The target was an Hpt domain-containing protein from Hyphomicrobiales.

Target sequence: MNDVPEVSTAEVAGEETFQARMTELRRRFVERTRRDADLVRTFTSRLERGEPLAGDLLRDLARTAHGLSGAAGVFGFEAISEAAHRLERRVRRLDGDVGDPRPMLATLEAELEALWARADLV

Starting nanobody sequence: DVQLQESGGGSVQAGGSLTLSCTASGLIFSIYRMGWYRQAPGKERELIATITRAGTIAYKDSVQGRFIITRDNTGDNTKSTVTLQMNRLKPEDTAVYYCNTRDYSSGGETWGQGTRVTVSS

Backbone model:
Amino acid sequence: MNDVPEVSTAEVAGEETFQARMTELRRRFVERTRRDADLVRTFTSRLERGEPLAGDLLRDLARTAHGLSGAAGVFGFEAISEAAHRLERRVRRLDGDVGDPRPMLATLEAELEALWARADLV
Amino acid sequence: DVQLQESGGGSVQAGGSLTLSCTASGLIFSIYRMGWYRQAPGKERELIATITRAGTIAYKDSVQGRFIITRDNTGDNTKSTVTLQMNRLKPEDTAVYYCNTRDYSSGGETWGQGTRVTVSS
Repeated sequence: MNDVPEVSTAEVAGEETFQARMTELRRRFVERTRRDADLVRTFTSRLERGEPLAGDLLRDLARTAHGLSGAAGVFGFEAISEAAHRLERRVRRLDGDVGDPRPMLATLEAELEALWARADLV
Repeated sequence: DVQLQESGGGSVQAGGSLTLSCTASGLIFSIYRMGWYRQAPGKERELIATITRAGTIAYKDSVQGRFIITRDNTGDNTKSTVTLQMNRLKPEDTAVYYCNTRDYSSGGETWGQGTRVTVSS
């Protein structure tokens, strides 16, 4: 009476191939985040030195944060996705609002560094 | 460029303790983490402990609870020193230990010269 569904050999093989593809895409995502962080650190460094926030830098950061938020969400890195989203929203408001992006930058940097630390150990 | 100065190491009996130290200097602003690798004879080099710029610490399972990584952040923006306290050492911990830094730019790494640790039974 109690039937337990069995996963077919074809389904197991398909699932393993899917997991292998997802693992590789996740690895590429992690590597991309290292490049994204160069821009984030440039922005943080300029703020720490009291330097002007150039419009091109703001647009680049907003674009980078937007893409990072979406990609991190796809791969299940929710803390990174949320931190990038909050940064994007803050940065897009700086042209018309005197807001401090430093807390959002610090949070995103910490989450990315934690990601890389875990990846480096595997 | 980053320069690394390592110190510590040596020989101890099983159950003993050793402390390794590593000071990074130069262009350290771009470093996102410092860490310790080790390479036992005939084995691949393995990362065993890390500390990020923001202070996040992670350990390999084989050293978790026995090794302690700390960083001295006493306000000198030109240097960063990390210490690895190695407790309850086992013969299996015998290896050359390397301090390593990684920076934000595309996988830049700097390696220490290596410090030999020998644990006798």

Nothing was measured; every structure and outcome described here is a computational prediction.

The first round changed the binder's F to S at position 29 in CDR1 and A to I at position 58 in CDR2 (numbering sequentially along the chain). Next to the starting design, this variant was predicted to bind better. F29 had rested against target R41 and S45, whereas serine only grazed R41. A58 had hardly reached target L121, but isoleucine packed against A117, R118 and L121. Binder K60 lost a hydrogen bond to the target's L121 backbone. The added nonpolar packing may have outweighed these losses, though neither change was tested alone. Both were kept, and the variant became the reference.

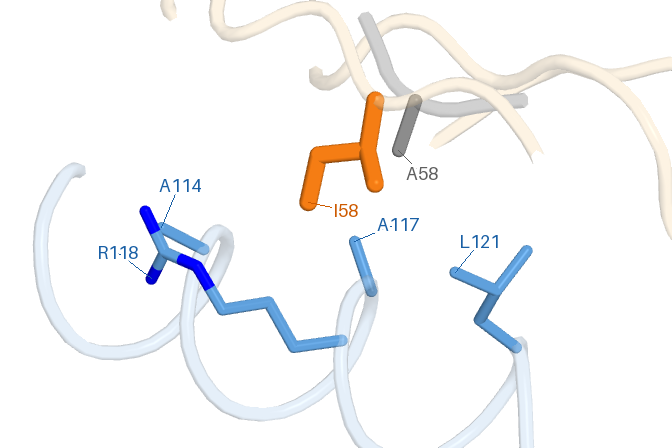
A to I at binder position 58, with the old side chain gray, the new one orange, and target A114, A117, R118 and L121 blue. Dashes in these pictures mark polar contacts in a single prediction; the text counts only contacts that most of the models share.

The second round made R to K at position 102 in CDR3, and predicted binding stayed about level with the reference. Both side chains lay against target D120 and formed a salt bridge with it, suggesting that either positive group could serve. Arginine was retained.

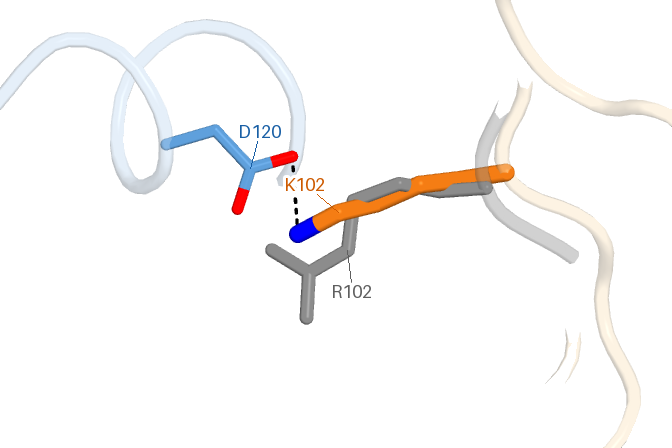
R to K at binder position 102, beside target D120.

In the third round, T to H at position 50 in CDR2 and Y to S at position 104 in CDR3 hurt predicted binding severely. T50 had only brushed target A117, but Y104 had lain against target A37, R41, E113 and W116 and hydrogen-bonded to E113. The variant could not be placed reliably on the target. Loss of the broad aromatic ring was a plausible cause, although the histidine may have contributed. Neither change was kept.

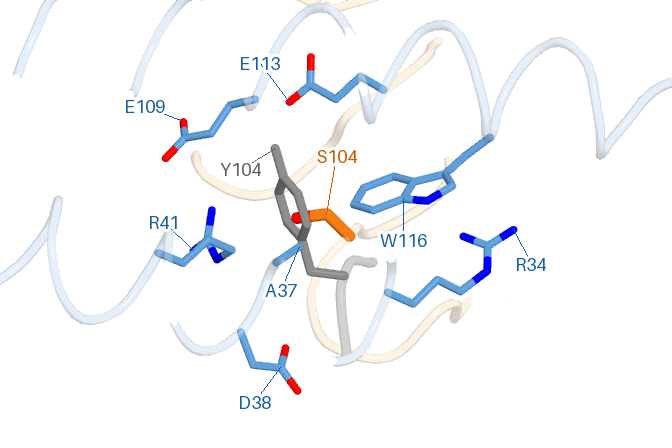
Y to S at binder position 104, with target A37, R41, E113 and W116.

With T to Y at position 50 and D to F at position 103 in CDR3, the fourth round's binder was predicted to fall far short of the reference. T50 had made slight contact and D103 none that persisted, yet the variant had no dependable binding arrangement and was dropped. Position 50, next to target A117, perhaps lacked room for a ring.

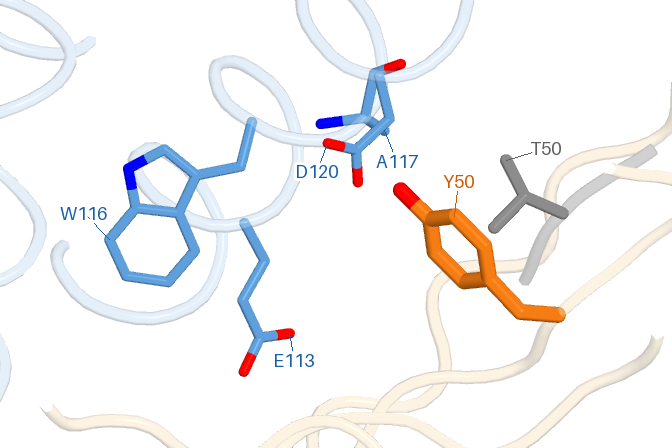
T to Y at binder position 50, near target E113, W116, A117 and D120.

When the fifth round introduced R to Y at position 102 and D to L at position 103, the computed verdict was a large impairment. No trustworthy complex emerged. Unlike lysine, neutral tyrosine could not replace the salt bridge from R102 to target D120, which may explain the result, though the leucine's share was unknown. The reference stood.

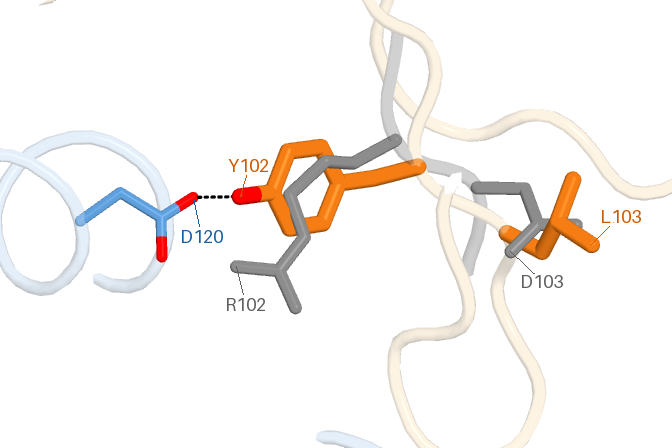
R to Y at binder position 102 and D to L at 103, with target D120.

The sixth round swapped in Y to V at position 59 in CDR2 and Y to G at position 104, and the design ended up a much weaker binder in the prediction. Y59 had merely skimmed target L121, so the likelier cause was removal of the Y104 ring from target R41, E113 and W116. The new contacts could not be established, and the pair was discarded.

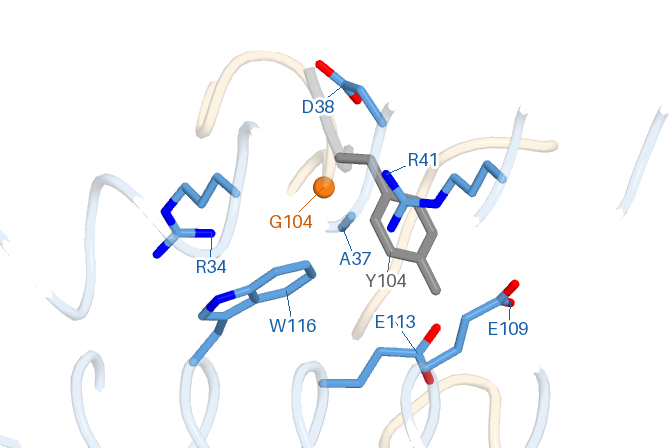
Y to G at binder position 104, with target A37, R41, E113 and W116.

The seventh round changed I to T at position 57 and I to N at position 58, both in CDR2. Compared with the reference, the variant was expected to bind far worse. Position 57 made no lasting contact with either side chain. At position 58, asparagine still touched target L121 but gave up A117 and R118. A polar amide was probably a poor partner for this patch of aliphatic carbon. Both isoleucines stayed.

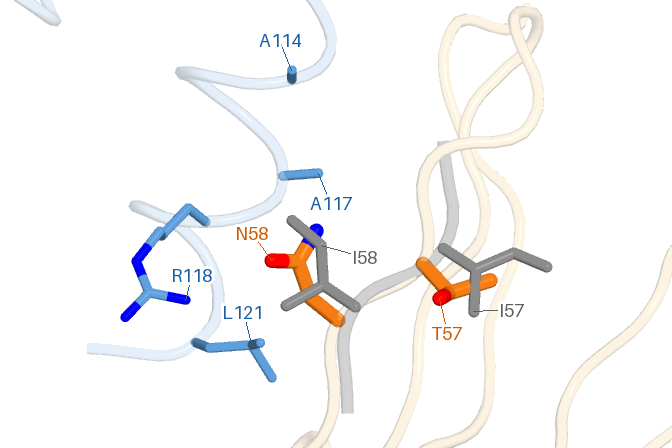
I to N at binder position 58 and I to T at 57, with target A114, A117, R118 and L121.

The eighth round made Y to P at position 59 and Y to I at position 104, and predicted binding went down. Proline lost the faint contact with target L121. Isoleucine reached only target W116 and had no hydroxyl to offer E113. Elsewhere, binder R33 gained contact with target A117, while binder L47 left target D120. Hydrophobicity alone seemed insufficient at position 104, although proline could also have strained the backbone. Neither change was adopted.

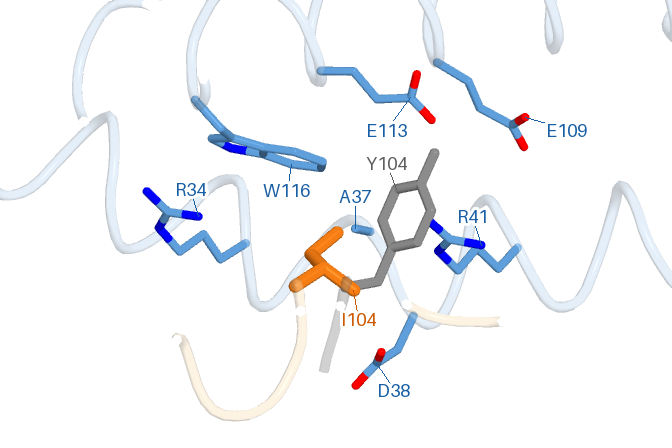
Y to I at binder position 104, with target A37, R41, E113 and W116.

In the ninth round, Y to Q at position 32 in CDR1 and D to Y at position 103 helped predicted binding. Glutamine preserved packing against target W116 but lost the tyrosine's hydrogen bonds to target R34 and D120. Position 103 still had no stable contact. Binder S105 gained a backbone hydrogen bond to target D38, while binder T56 and Y104 lost contact with target A114 and A37, respectively. These contacts did not readily explain the gain; CDR3 may have settled differently. Both changes entered the reference.

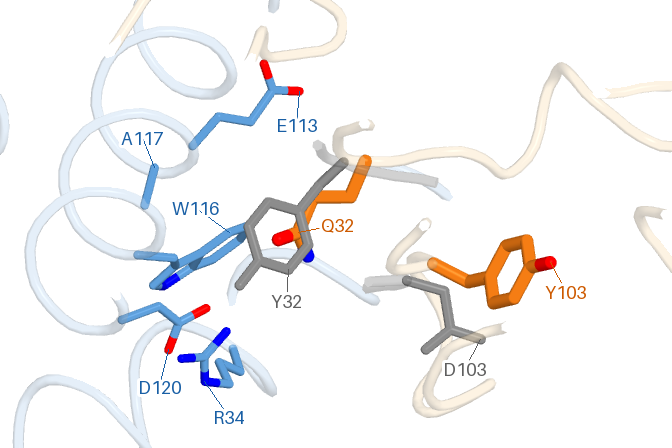
Y to Q at binder position 32 and D to Y at 103, with target R34, W116 and D120.

With R to P at position 33 in CDR1 and Y to K at position 104, the tenth round's binder was predicted to underperform the reference by a wide margin. Its placement on the target was uncertain. The pair removed both the R33 salt bridge to target D120 and the ring lying against target R41, E113 and W116, and either loss might have sufficed. It was set aside.

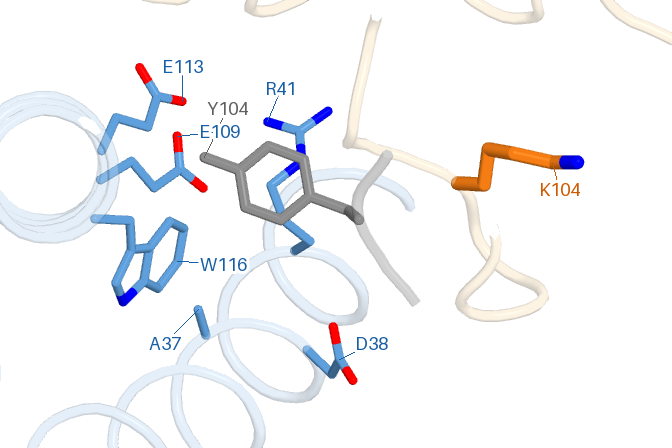
Y to K at binder position 104, with the variant overlaid on the earlier design's pose beside target R41, E113 and W116.

When the eleventh round introduced Y to F at position 59 and Y to G at position 104, the prediction was a severe impairment. Phenylalanine grazed target L121 just as tyrosine had, but glycine held none of the Y104 contacts. The binder shifted: its R53 lost a salt bridge to target E109 and packing against E113, and its S105 lost the bond to target D38. Given the mild change at 59, this suggested that Y104 anchored the surrounding interface. The reference was unchanged.

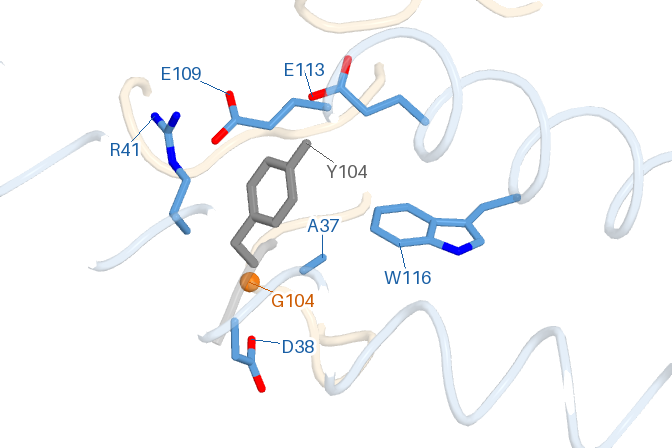
Y to G at binder position 104, with target D38, R41, E109, E113 and W116.

The twelfth round swapped in Q to L at position 32 and T to F at position 52 in CDR2, leaving a far weaker predicted binder. Q32 had rested on target W116 and T52 on target E113, but no reliable arrangement was found for their replacements. A bulky nonpolar ring may have crowded that glutamate, though the two effects could not be separated. Both changes were rejected.

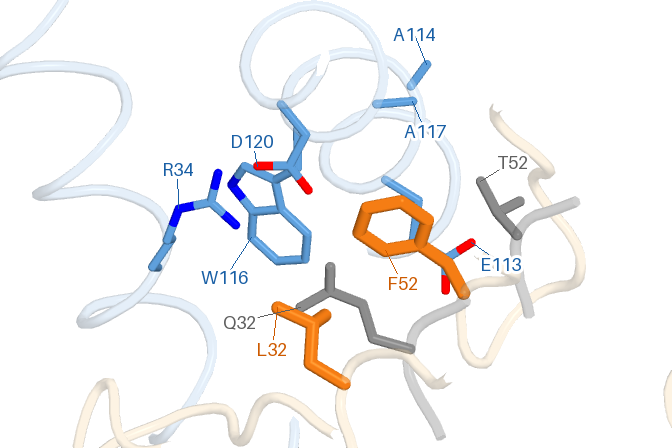
T to F at binder position 52 and Q to L at 32, with target E113, A114 and W116.

Next to the reference, the thirteenth round's variant, I to L at position 58, was predicted to bind about equally well. Isoleucine had touched target A114, A117, R118 and L121, and leucine kept all but A114. The patch apparently accepted either branched hydrocarbon. Isoleucine remained.

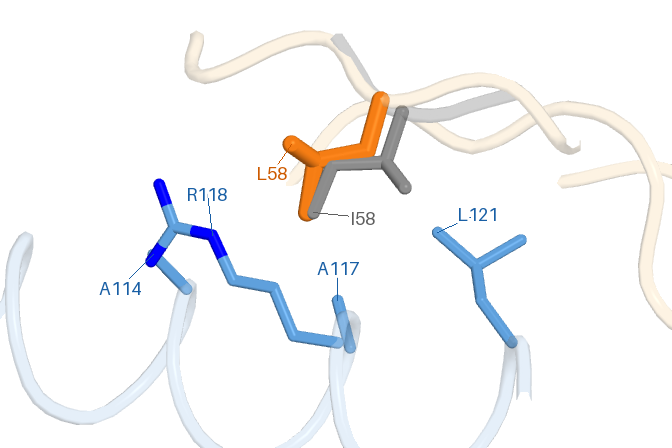
I to L at binder position 58, with target A114, A117, R118 and L121.

The fourteenth round made A to K at position 54 in CDR2, and computed binding dropped sharply. Lysine preserved alanine's packing against target A110 and its backbone hydrogen bond to E113, and added packing against target A106 and E113. The contacts therefore did not explain the loss, though fitting a long, charged side chain so close to a helix may have been costly. Alanine was kept.

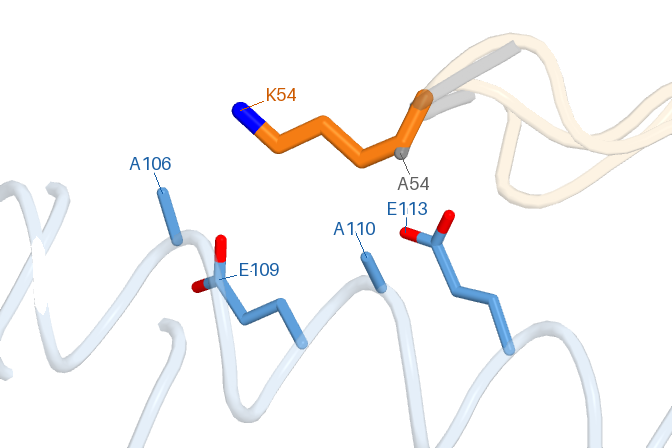
A to K at binder position 54, with target A106, E109, A110 and E113.

In the fifteenth round, S to P at position 105 in CDR3 improved predicted binding. Proline, which lacks an amide hydrogen, gave up serine's backbone bond to target D38 and only brushed that residue. Binder R33, T56 and K60 gained packing against target A117, A114 and L121, respectively, while binder A54 lost its backbone bond to target E113. Proline may have stiffened the loop in a favorable shape. The change was carried forward.

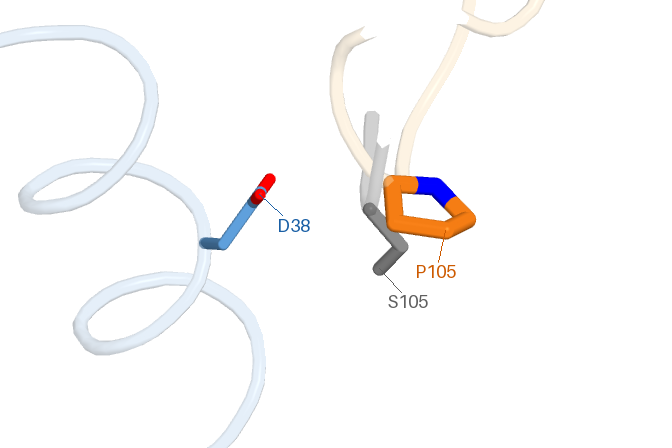
S to P at binder position 105, beside target D38.

This variant, carrying S29, Q32, I58, Y103 and P105, was the best overall. Its interface was modelled with confidence, and it was predicted to bind far better than the starting design.

Final sequence: DVQLQESGGGSVQAGGSLTLSCTASGLISSIQRMGWYRQAPGKERELIATITRAGTIIYKDSVQGRFIITRDNTGDNTKSTVTLQMNRLKPEDTAVYYCNTRYYPSGGETWGQGTRVTVSS

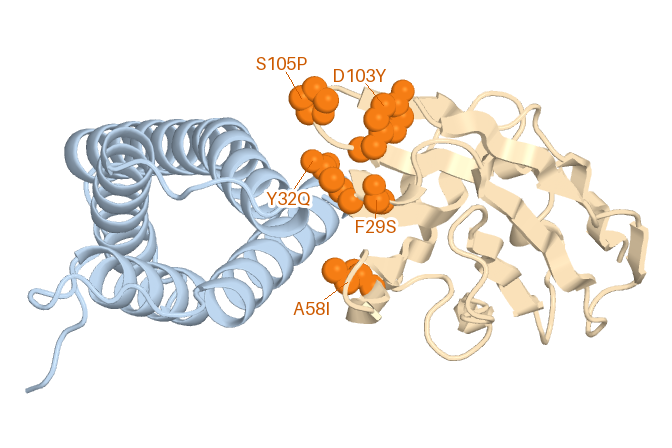
The final complex, with the target pale blue, the binder pale orange, and side chains that differ from the start shown as orange spheres.

On this helical surface, the predictions favored tyrosine at binder position 104, spanning target A37, R41, E113 and W116 and hydrogen-bonding to E113, and isoleucine or leucine at position 58, against target A117 and R118. The best designs also retained positive side chains facing the target's acids: R33 and R102 at target D120, with lysine an adequate substitute at 102, and R53 at target E109 and E113. Proline was preferred to serine at 105, whereas S29, Q32 and Y103 were supported only as members of pairs. The clearest change to avoid was lysine in place of the small A54. Paired changes also argued against replacing Y104, removing the charge at 33 or 102, making 58 polar, or putting rings at 50 or 52.